# Tuning a nanobody against a Spirotrichea N6-adenine methyltransferase

The starting design is a 126-residue nanobody that sits across helices and a nearby loop of an N6-adenine methyltransferase from Spirotrichea. All structures and binding outcomes here are computed, not measured.

Target: MIKQNNFIENSVSVGEGEDNNSIMPDNFRERRDLEQYFFTKNTIEHLLSSFTMAVPNPEDLEKKLCLICAPTLAKAFHERLGLKITILDIDERFKELPGFKYFDLQAPIPFENEFEYILFDPPFFYITLDQMSKAIQVVANGKKDIKLMMSFMIRDEAQVKQSFKMFNLERTQYQLEYATVKPNRWENYGLYANVDLPMIKRMKKKGGSKW

Starting nanobody: QVQLQESGGGLVQAGGSLRLSCAASGNTSSIVATGWYRQAPGKERELVASIFINGITDYADSVKGRFTISRDNAKNTVYLQMNSLKPEDTAVYYCAAFLGYVTDDGYPFFLGIRYWGQGTQVTVSS

Modelled complex:
């Protein structure tokens, strides 16, 4: 299968509502100035189950998992499972989430934490990959073995791997779904990781050779 | 309200095989996923294999090709067939049942968890 994806135009689908919705109410809009795109319910459930199975003790999961720019996943962890997962975001409409911490990727401020896992769903254009990599390193708080999962446009995979080279990211097989992105354009986005999770695996060449 | 009982552990020489069983009882219709975990001394519990209600299975890289997870719905039992065992597979093996429901679209939704068995020791001698 061809893995190359064309750059997808940012679009917001409003109104008539296909059942690819996010968990947010219809009147809660994605902020275009933040390049905010919410996951579909299917992606939320896939990610929630993957992390829950990977770190099955609830207290450990609360200490070890940091979500960055993925507030609807934090909301799902809280509402579905009663978990207080740390969520770093600049969008203060989410400040009532129990794990919310205001965080600006362009002005990252270090803080004490015990994170072992980061899930990062960044803006794709107005903040550079190098700037975001520095922000993630601040959150990692000196850990070189932090487990990072990060979404990005597949067309920029080489730049992702370069800017995040210290994290050793590889593309996973998982197809992210965004609620306001047309389904035939979801293939333009990839989930990159330096760890495998249940139902989310880094891609490998068959037969021991790399493609 | 789910009870899990592991069985099948024991002492085996390297290269050997064991089959672990996780028998579930109680309100088993709420189980949407079952996982086998292991914990070696001084290490954290790690996921080894999982099976979802829709039949999808998953494996840790360290056991892929050697271990097989399966489910017998008539017996409410999940199995872990362990072949080509190595000394590094020595651990207490636990099963865990994850509760949820299946939507009209067939999608499993997790409600939180999770019942654990008491564990079964697997010791692989060299």
């Amino acid at each position: 299968m061809i893995k190359q994806n064309n750059f997808i135009e940012n679009s917001v689908s409003v109104g008539e509502g296909e059942d690819n919705n996010s968990i947010m109410p219809d009147n809660f809009r994605e902020r275009r100035d933040l390049e905010q795109y919410f996951f579909t319910k299917n992606t939320i459930e896939h990610l929630l189950s993957s992390f829950t199975m990977a770190v099955p003790n609830p207290e450990d999961l609360e200490k070890k998992l940091c979500l960055i720019c993925a507030p609807t996943l934090a909301k799902a962890f809280h509402e579905r499972l009663g978990l207080k997962i740390t969520i770093l975001d600049i969008d203060e409409r989410f400040k009532e989430l129990p794990g919310f911490k205001y965080f600006d990727l362009q002005a990252p401020i270090p803080f004490e934490n015990e994170f072992e896992y980061i899930l990062f769903d960044p803006p794709f254009f107005y903040i550079t990959l190098d700037q975001m990599s520095k922000a993630i390193q601040v959150v990692a708080n000196g850990k070189k073995d932090i487990k990072l999962m990060m979404s990005f446009m597949i067309r920029d995979e080489a730049q992702v791997k370069q800017s995040f080279k210290m994290f050793n990211l590889e593309r996973t097989q998982y197809q992210l779904e965004y609620a306001t992105v047309k389904p035939n354009r979801w293939e333009n986005y990839g989930l990159y990781a330096n760890v495998d999770l249940p139902m989310i695996k880094r891609m490998k060449k068959k037969g021991g050779s790399k493609w | 309200q789910v009870q899990l009982q592991e069985s099948g552990g024991g002492l085996v020489q390297a290269g050997g095989s064991l089959r672990l069983s996780c028998a579930a009882s109680g309100n088993t219709s709420s189980i949407v996923a079952t996982g086998w975990y292991r914990q070696a001394p001084g290490k954290e519990r790690e996921l080894v294999a999982s099976i979802f209600i829709n039949g999808i299975t998953d494996y840790a890289d360290s056991v892929k090709g050697r271990f097989t997870i399966s489910r017998d719905n008539a017996k409410n039992t999940v199995y872990l067939q362990m072949n080509s065992l190595k000394p590094e597979d020595t651990a207490v093996y636990y099963c865990a049942a994850f509760l949820g429901y299946v939507t009209d679209d067939g999608y499993p939704f997790f409600l939180g968890i999770r019942y654990w068995g008491q564990g079964t020791q697997v010791t692989v001698s060299s």

Numbering runs sequentially along each chain rather than following an antibody scheme. The binder's Ala33, Phe52, Phe98 and Phe110 gather around Met53 on a target helix. In CDR2, Asp58 forms a salt bridge with target Lys201, while CDR3 reaches target Glu45 and Arg80. The framework joins in, with Tyr37 and Trp116 resting against target Pro56.

Each step mutates the best design so far and is compared with it.

## The CDRs around the target's methionines

Step 1 makes P108Y and F109V in CDR3, and the variant's predicted grip on the target tightens. Pro108 only grazes target Glu45, whereas Tyr108 also brushes target Met199. Phe109 leans on target Glu45 and Arg80, which the smaller Val109 hardly reaches, and the binder's Phe110 leaves target Met53. These lighter contacts do not readily explain the gain. Both mutations are carried forward.

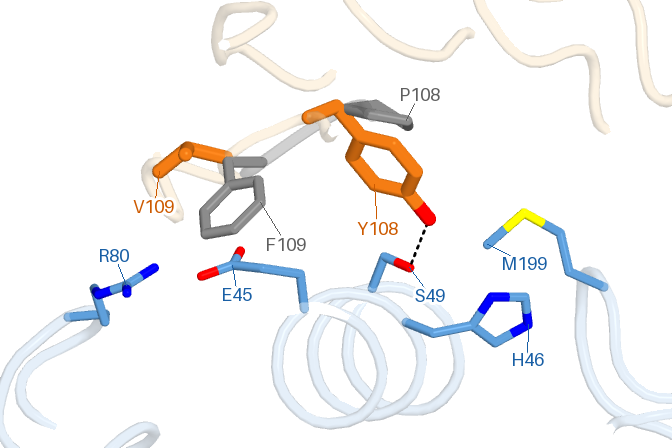
P108Y and F109V near target Glu45, Arg80 and Met199, with the old binder overlaid on the new pose, old side chains in gray, new ones in orange and target residues in blue. These views use one predicted model apiece and draw its polar contacts as dashes; a bond that most other predictions lack is treated as absent in the text.

In step 2, computed affinity following I53S and F98Y turns out higher. Binder position 53, in CDR2, has no lasting target contact as either isoleucine or serine. In CDR3, Tyr98 lies against target Met53 as phenylalanine does, but the pose shifts and the binder's Phe110 gains target Leu48. The added ring hydroxyl or the removal of a greasy side chain may improve the fit. Both mutations are kept.

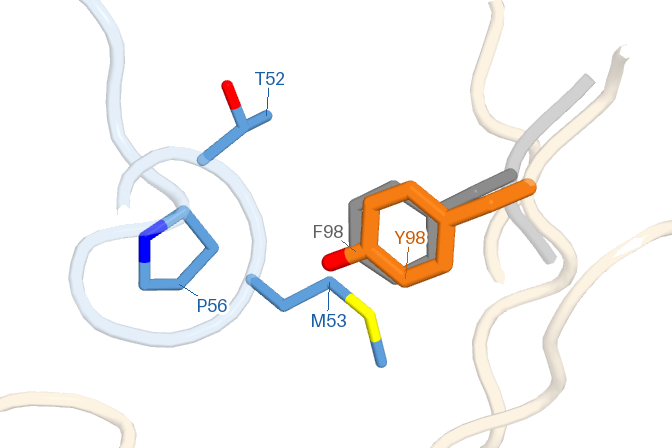
F98Y beside target Thr52, Met53 and Pro56.

It would seem that step 3, Y98F with L99R, leaves predicted affinity lower. The restored Phe98 still meets target Met53, and neither leucine nor arginine at the next CDR3 position engages the target steadily. The binder shifts, gaining some contacts but separating its Ala33 from target Met53. The result fits a preference for Tyr98, although Arg99 could equally be responsible. Neither mutation is kept.

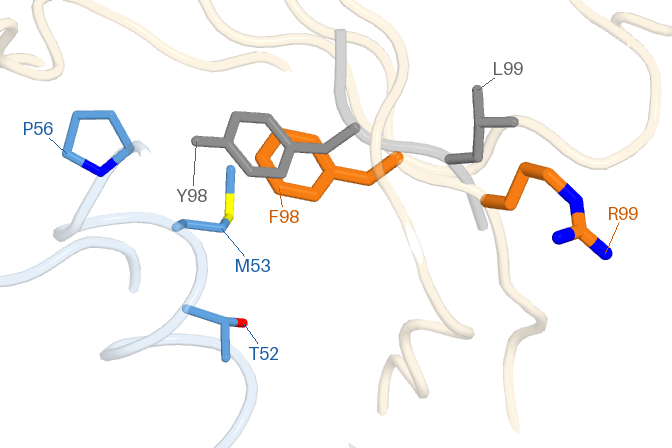
Y98F and L99R with target Thr52, Met53 and Pro56.

With F52I and Y108K in place in step 4, modelled binding falls. In CDR2, Phe52 spans target Met53 and Met199, but Ile52 reaches only the latter. Lys108 gives up the tyrosine's faint contacts. Aromatic rings sit well against methionine's polarizable sulfur, so losing them is a plausible cost. The pair is discarded.

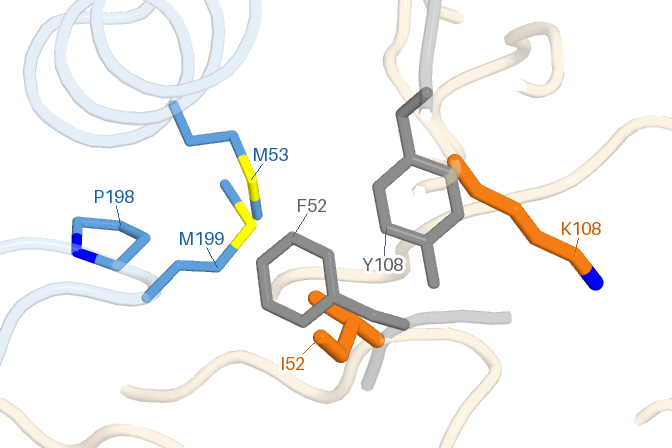
F52I and Y108K with target Met53, Pro198 and Met199.

## CDR3 along the helices

Step 5 makes Y59I and G112P, and the predicted grip loosens sharply. Either side chain at CDR2 position 59 just skims target Lys201. Pro112 loses glycine's slight touch on target Leu81, while nearby Phe110 in the binder loses its backbone hydrogen bond to target Glu45. Proline restricts the backbone and lacks an amide hydrogen, so it may distort CDR3. Both mutations are dropped.

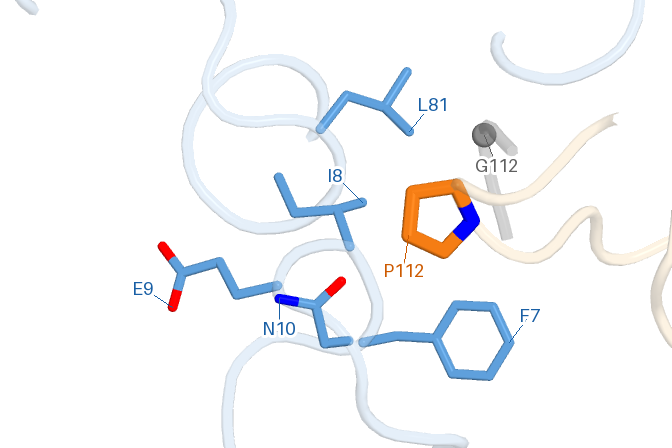
G112P with target Leu81 and the target stretch from Phe7 to Asn10.

In step 6, computed affinity following Y107F and F110Y turns out much lower. Tyr107 hydrogen-bonds to target Asp19 and rests on target Asn42; without the hydroxyl, Phe107 retains only Asn42. Tyr110 keeps the backbone bond to target Arg80 and the contact with target Thr52, but exchanges the target's Glu45, Leu48 and Ser49 for Leu81. Its extra hydroxyl may be hard to accommodate against the helix. The pair is set aside.

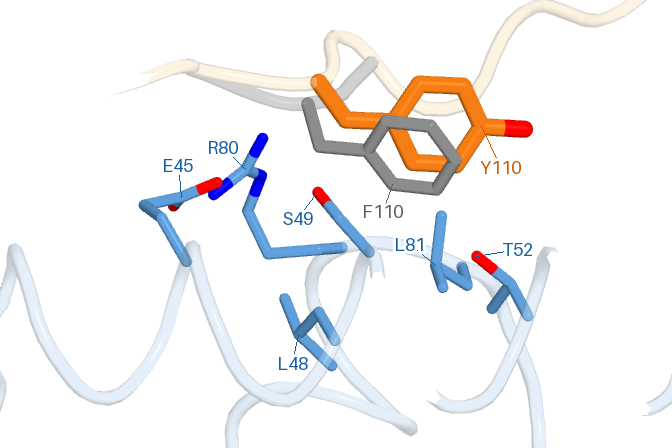
F110Y among target Glu45, Leu48, Ser49, Thr52, Arg80 and Leu81.

## The Lys201 loop and the neighbouring helix

It would seem that step 7, D58H with Y107W, leaves predicted affinity far lower. Asp58 pairs with the positive charge of target Lys201 and hydrogen-bonds to the backbone of target Met199. His58 loses both interactions and bonds to the backbone of target Leu197 instead. Trp107 keeps target Asn42 but loses target Asp19. A mostly neutral histidine is probably a poor substitute for the carboxylate. Neither mutation is retained.

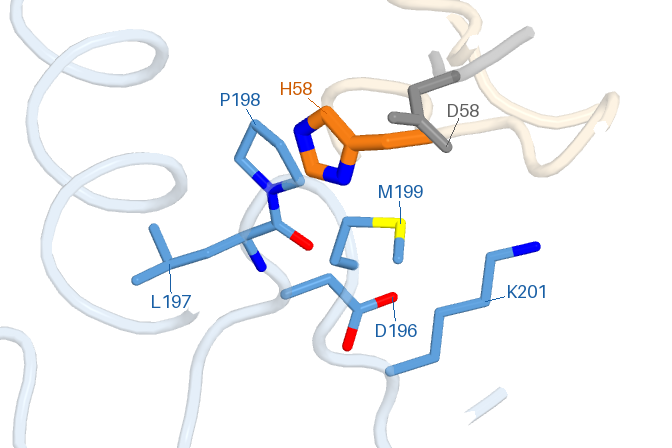
D58H beside target Asp196, Leu197, Pro198, Met199 and Lys201.

With D58L and V109A in place in step 8, modelled binding falls steeply. The variant cannot be placed reliably on the target, so its contacts are unknown. Leucine cannot reproduce the salt bridge to target Lys201, which seems a likelier cost than trimming the binder's lightly engaged Val109. The best design so far stands.

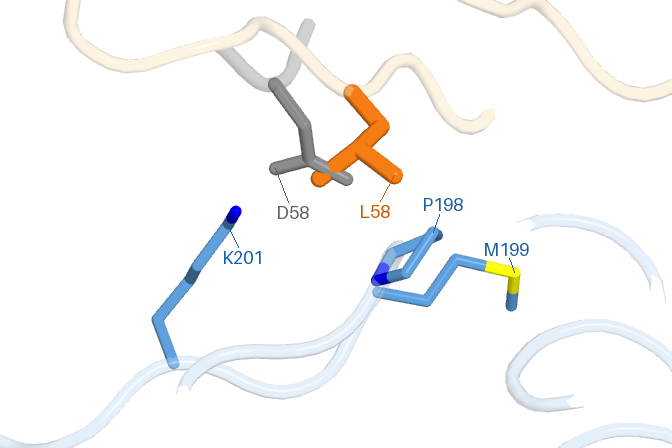
D58L with target Pro198, Met199 and Lys201.

Step 9 makes Y98W and V109M, and the predicted grip loosens. Trp98 extends beyond target Met53 to Pro56, and Met109 presses on target Glu45, which valine only brushes. Yet the binder moves, and its Phe110 leaves target Leu48 and Thr52. Larger side chains may add local contact while disturbing the overall fit. Both are rejected.

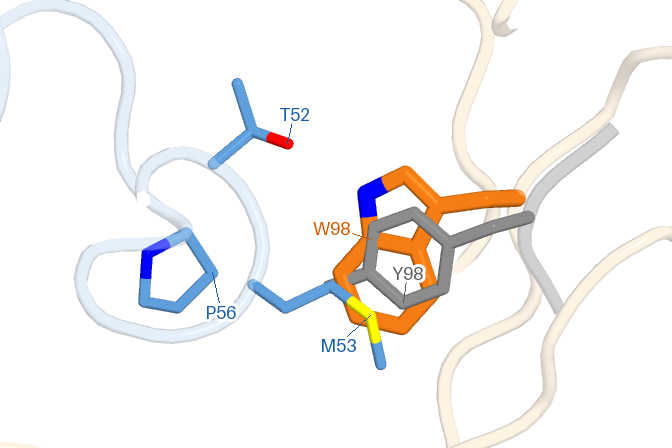
Y98W beside target Thr52, Met53 and Pro56.

In step 10, computed affinity following D58T and V109Y turns out much lower. No dependable pose emerges to show why. Threonine can form hydrogen bonds but offers target Lys201 no opposing charge, and tyrosine adds bulk where valine skims target Glu45 and Arg80. Either could contribute, and neither is kept.

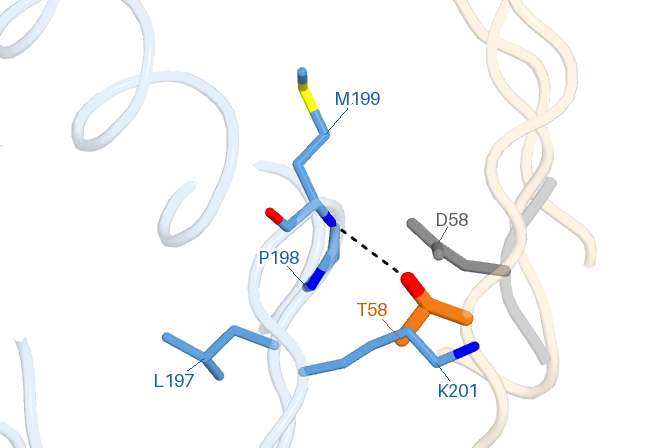
D58T with target Leu197, Pro198, Met199 and Lys201.

It would seem that step 11, D58M with Y98I, leaves predicted affinity far lower. The binder's placement is again uncertain. These mutations remove both the charge facing target Lys201 and a ring covering target Met53, and they are discarded. The different replacements for Asp58 together suggest that its charge matters, though each comes with a second mutation.

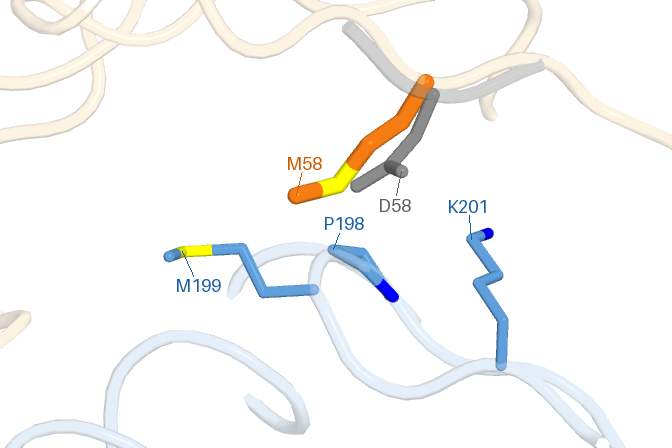
D58M near target Pro198, Met199 and Lys201, with the variant overlaid on the earlier design's pose.

## The flanks of CDR2 and CDR3

With S50T and I56F in place in step 12, modelled binding falls. In CDR2, threonine's extra methyl group turns a glancing touch on target Met53 into closer contact, while Phe56, like isoleucine, finds no steady partner. The pose shifts, the binder's Ala33 loses target Met53, and its Phe110 moves from target Leu48 to Met53. Crowding around the methionine is one possible cause. The pair is dropped.

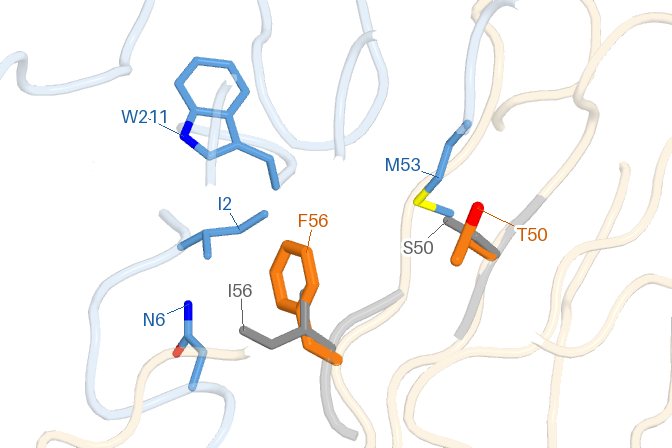
S50T and I56F with target Ile2, Asn6, Met53 and Trp211, the old binder overlaid on the new pose.

Step 13 makes Y107V and G112N in CDR3, and the predicted grip tightens. Val107 gives up the hydrogen bond to target Asp19 but nestles against Asn42, Glu45 and His46 on the target helix. Where glycine scarcely reaches target Leu81, Asn112 rests on it and hydrogen-bonds to its backbone. As the pose adjusts, the binder's Asp105 bonds to target Asn42, and the backbone of its Tyr108 bonds to target Ser49.

Both mutations are carried forward. The binder's Phe110 loses its hold on target Glu45, Leu48 and Thr52 here too, so such losses alone cannot explain the earlier setbacks. The new contacts along CDR3 may more than compensate.

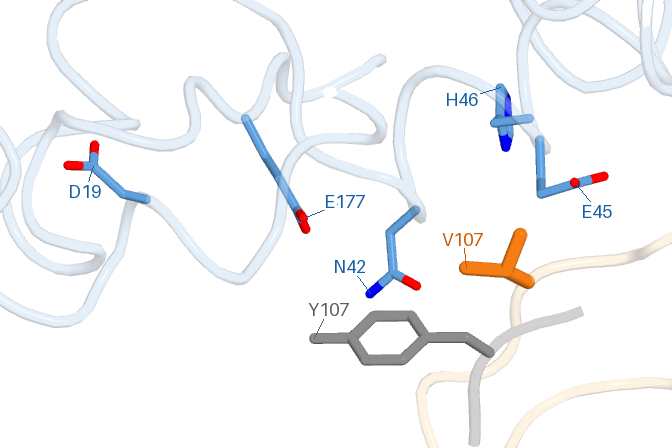
Y107V among target Asp19, Asn42, Glu45 and His46.

In step 14, computed affinity following I56L and Y108D turns out much lower. Ile56 now lies against target Lys210, a contact that leucine fails to hold. Asp108 loses the tyrosine's contact with target Met199 and its backbone bond to target Ser49, and merely grazes target Glu45. A short acid cannot cover a methionine as a ring does, and the glutamate may repel it. Neither mutation is kept.

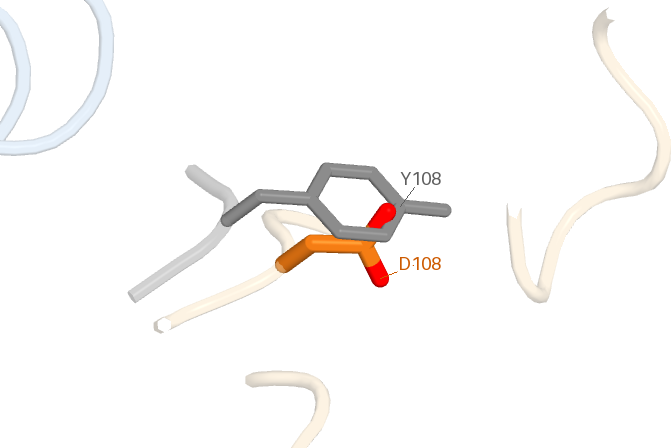
Y108D, with the old binder overlaid on the new pose and no target residue near enough to be drawn.

It would seem that step 15, F52V with R114G, leaves predicted affinity far lower. Phe52 bridges target Met53 and Met199, whereas Val52 only skims the latter. Gly114 removes the arginine's hydrogen bond to the backbone of target Pro56, and CDR3 also loses hydrogen bonds to target Asn42 and Arg80. As in step 4, a smaller residue at binder position 52 may leave the methionines poorly covered, though the lost arginine could matter too. Both mutations are discarded.

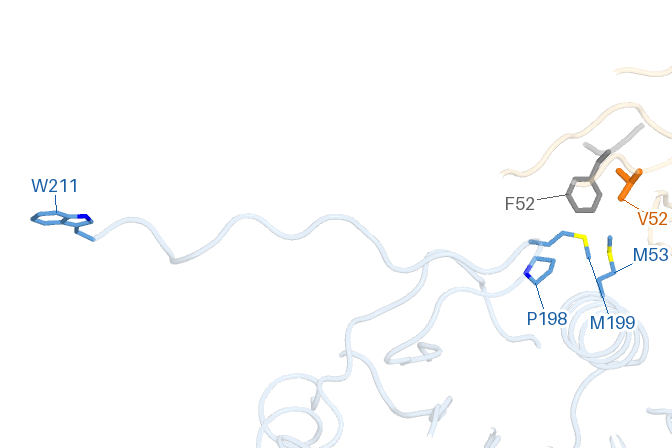
F52V with target Met53, Pro198, Met199 and Trp211.

## The interface as a whole

The best design overall comes from step 13 and carries I53S, F98Y, Y107V, P108Y, F109V and G112N. It is predicted to bind far better than the starting nanobody, and its interface is modelled with confidence.

Final nanobody: QVQLQESGGGLVQAGGSLRLSCAASGNTSSIVATGWYRQAPGKERELVASIFSNGITDYADSVKGRFTISRDNAKNTVYLQMNSLKPEDTAVYYCAAYLGYVTDDGVYVFLNIRYWGQGTQVTVSS

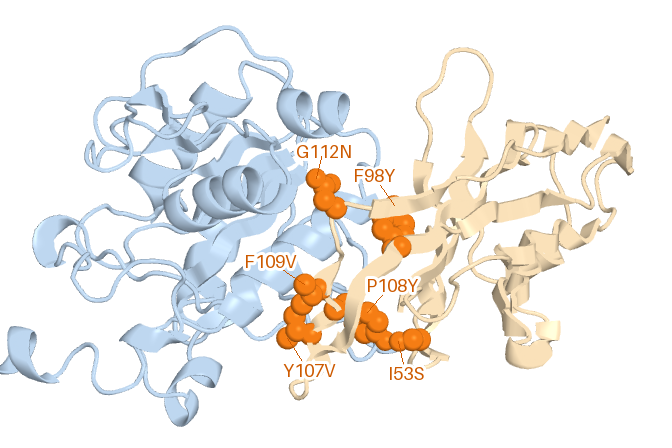
The whole final complex, with the target in pale blue, the binder in pale orange and side chains that differ from the start as orange spheres.

Because every step pairs mutations, preferences at single positions remain inferences. The predictions favor aromatic binder residues around target Met53 and Met199, namely Phe52, Tyr98, Tyr108 and Phe110, together with a negatively charged Asp58 facing target Lys201. Along CDR3 they favor compact valines at 107 and 109, and polar side chains, Asn112 and Arg114, that can bond to the target's backbone. The binder's Ile56 meets target Lys210, while the unmutated Tyr37 and Trp116 cover target Pro56.

In the binder, the predictions argue against neutralizing Asp58, shrinking Phe52, placing a charge at 108 or putting proline at 112. They also disfavor variants with extra bulk at 50, tryptophan at 98 or tyrosine at 110.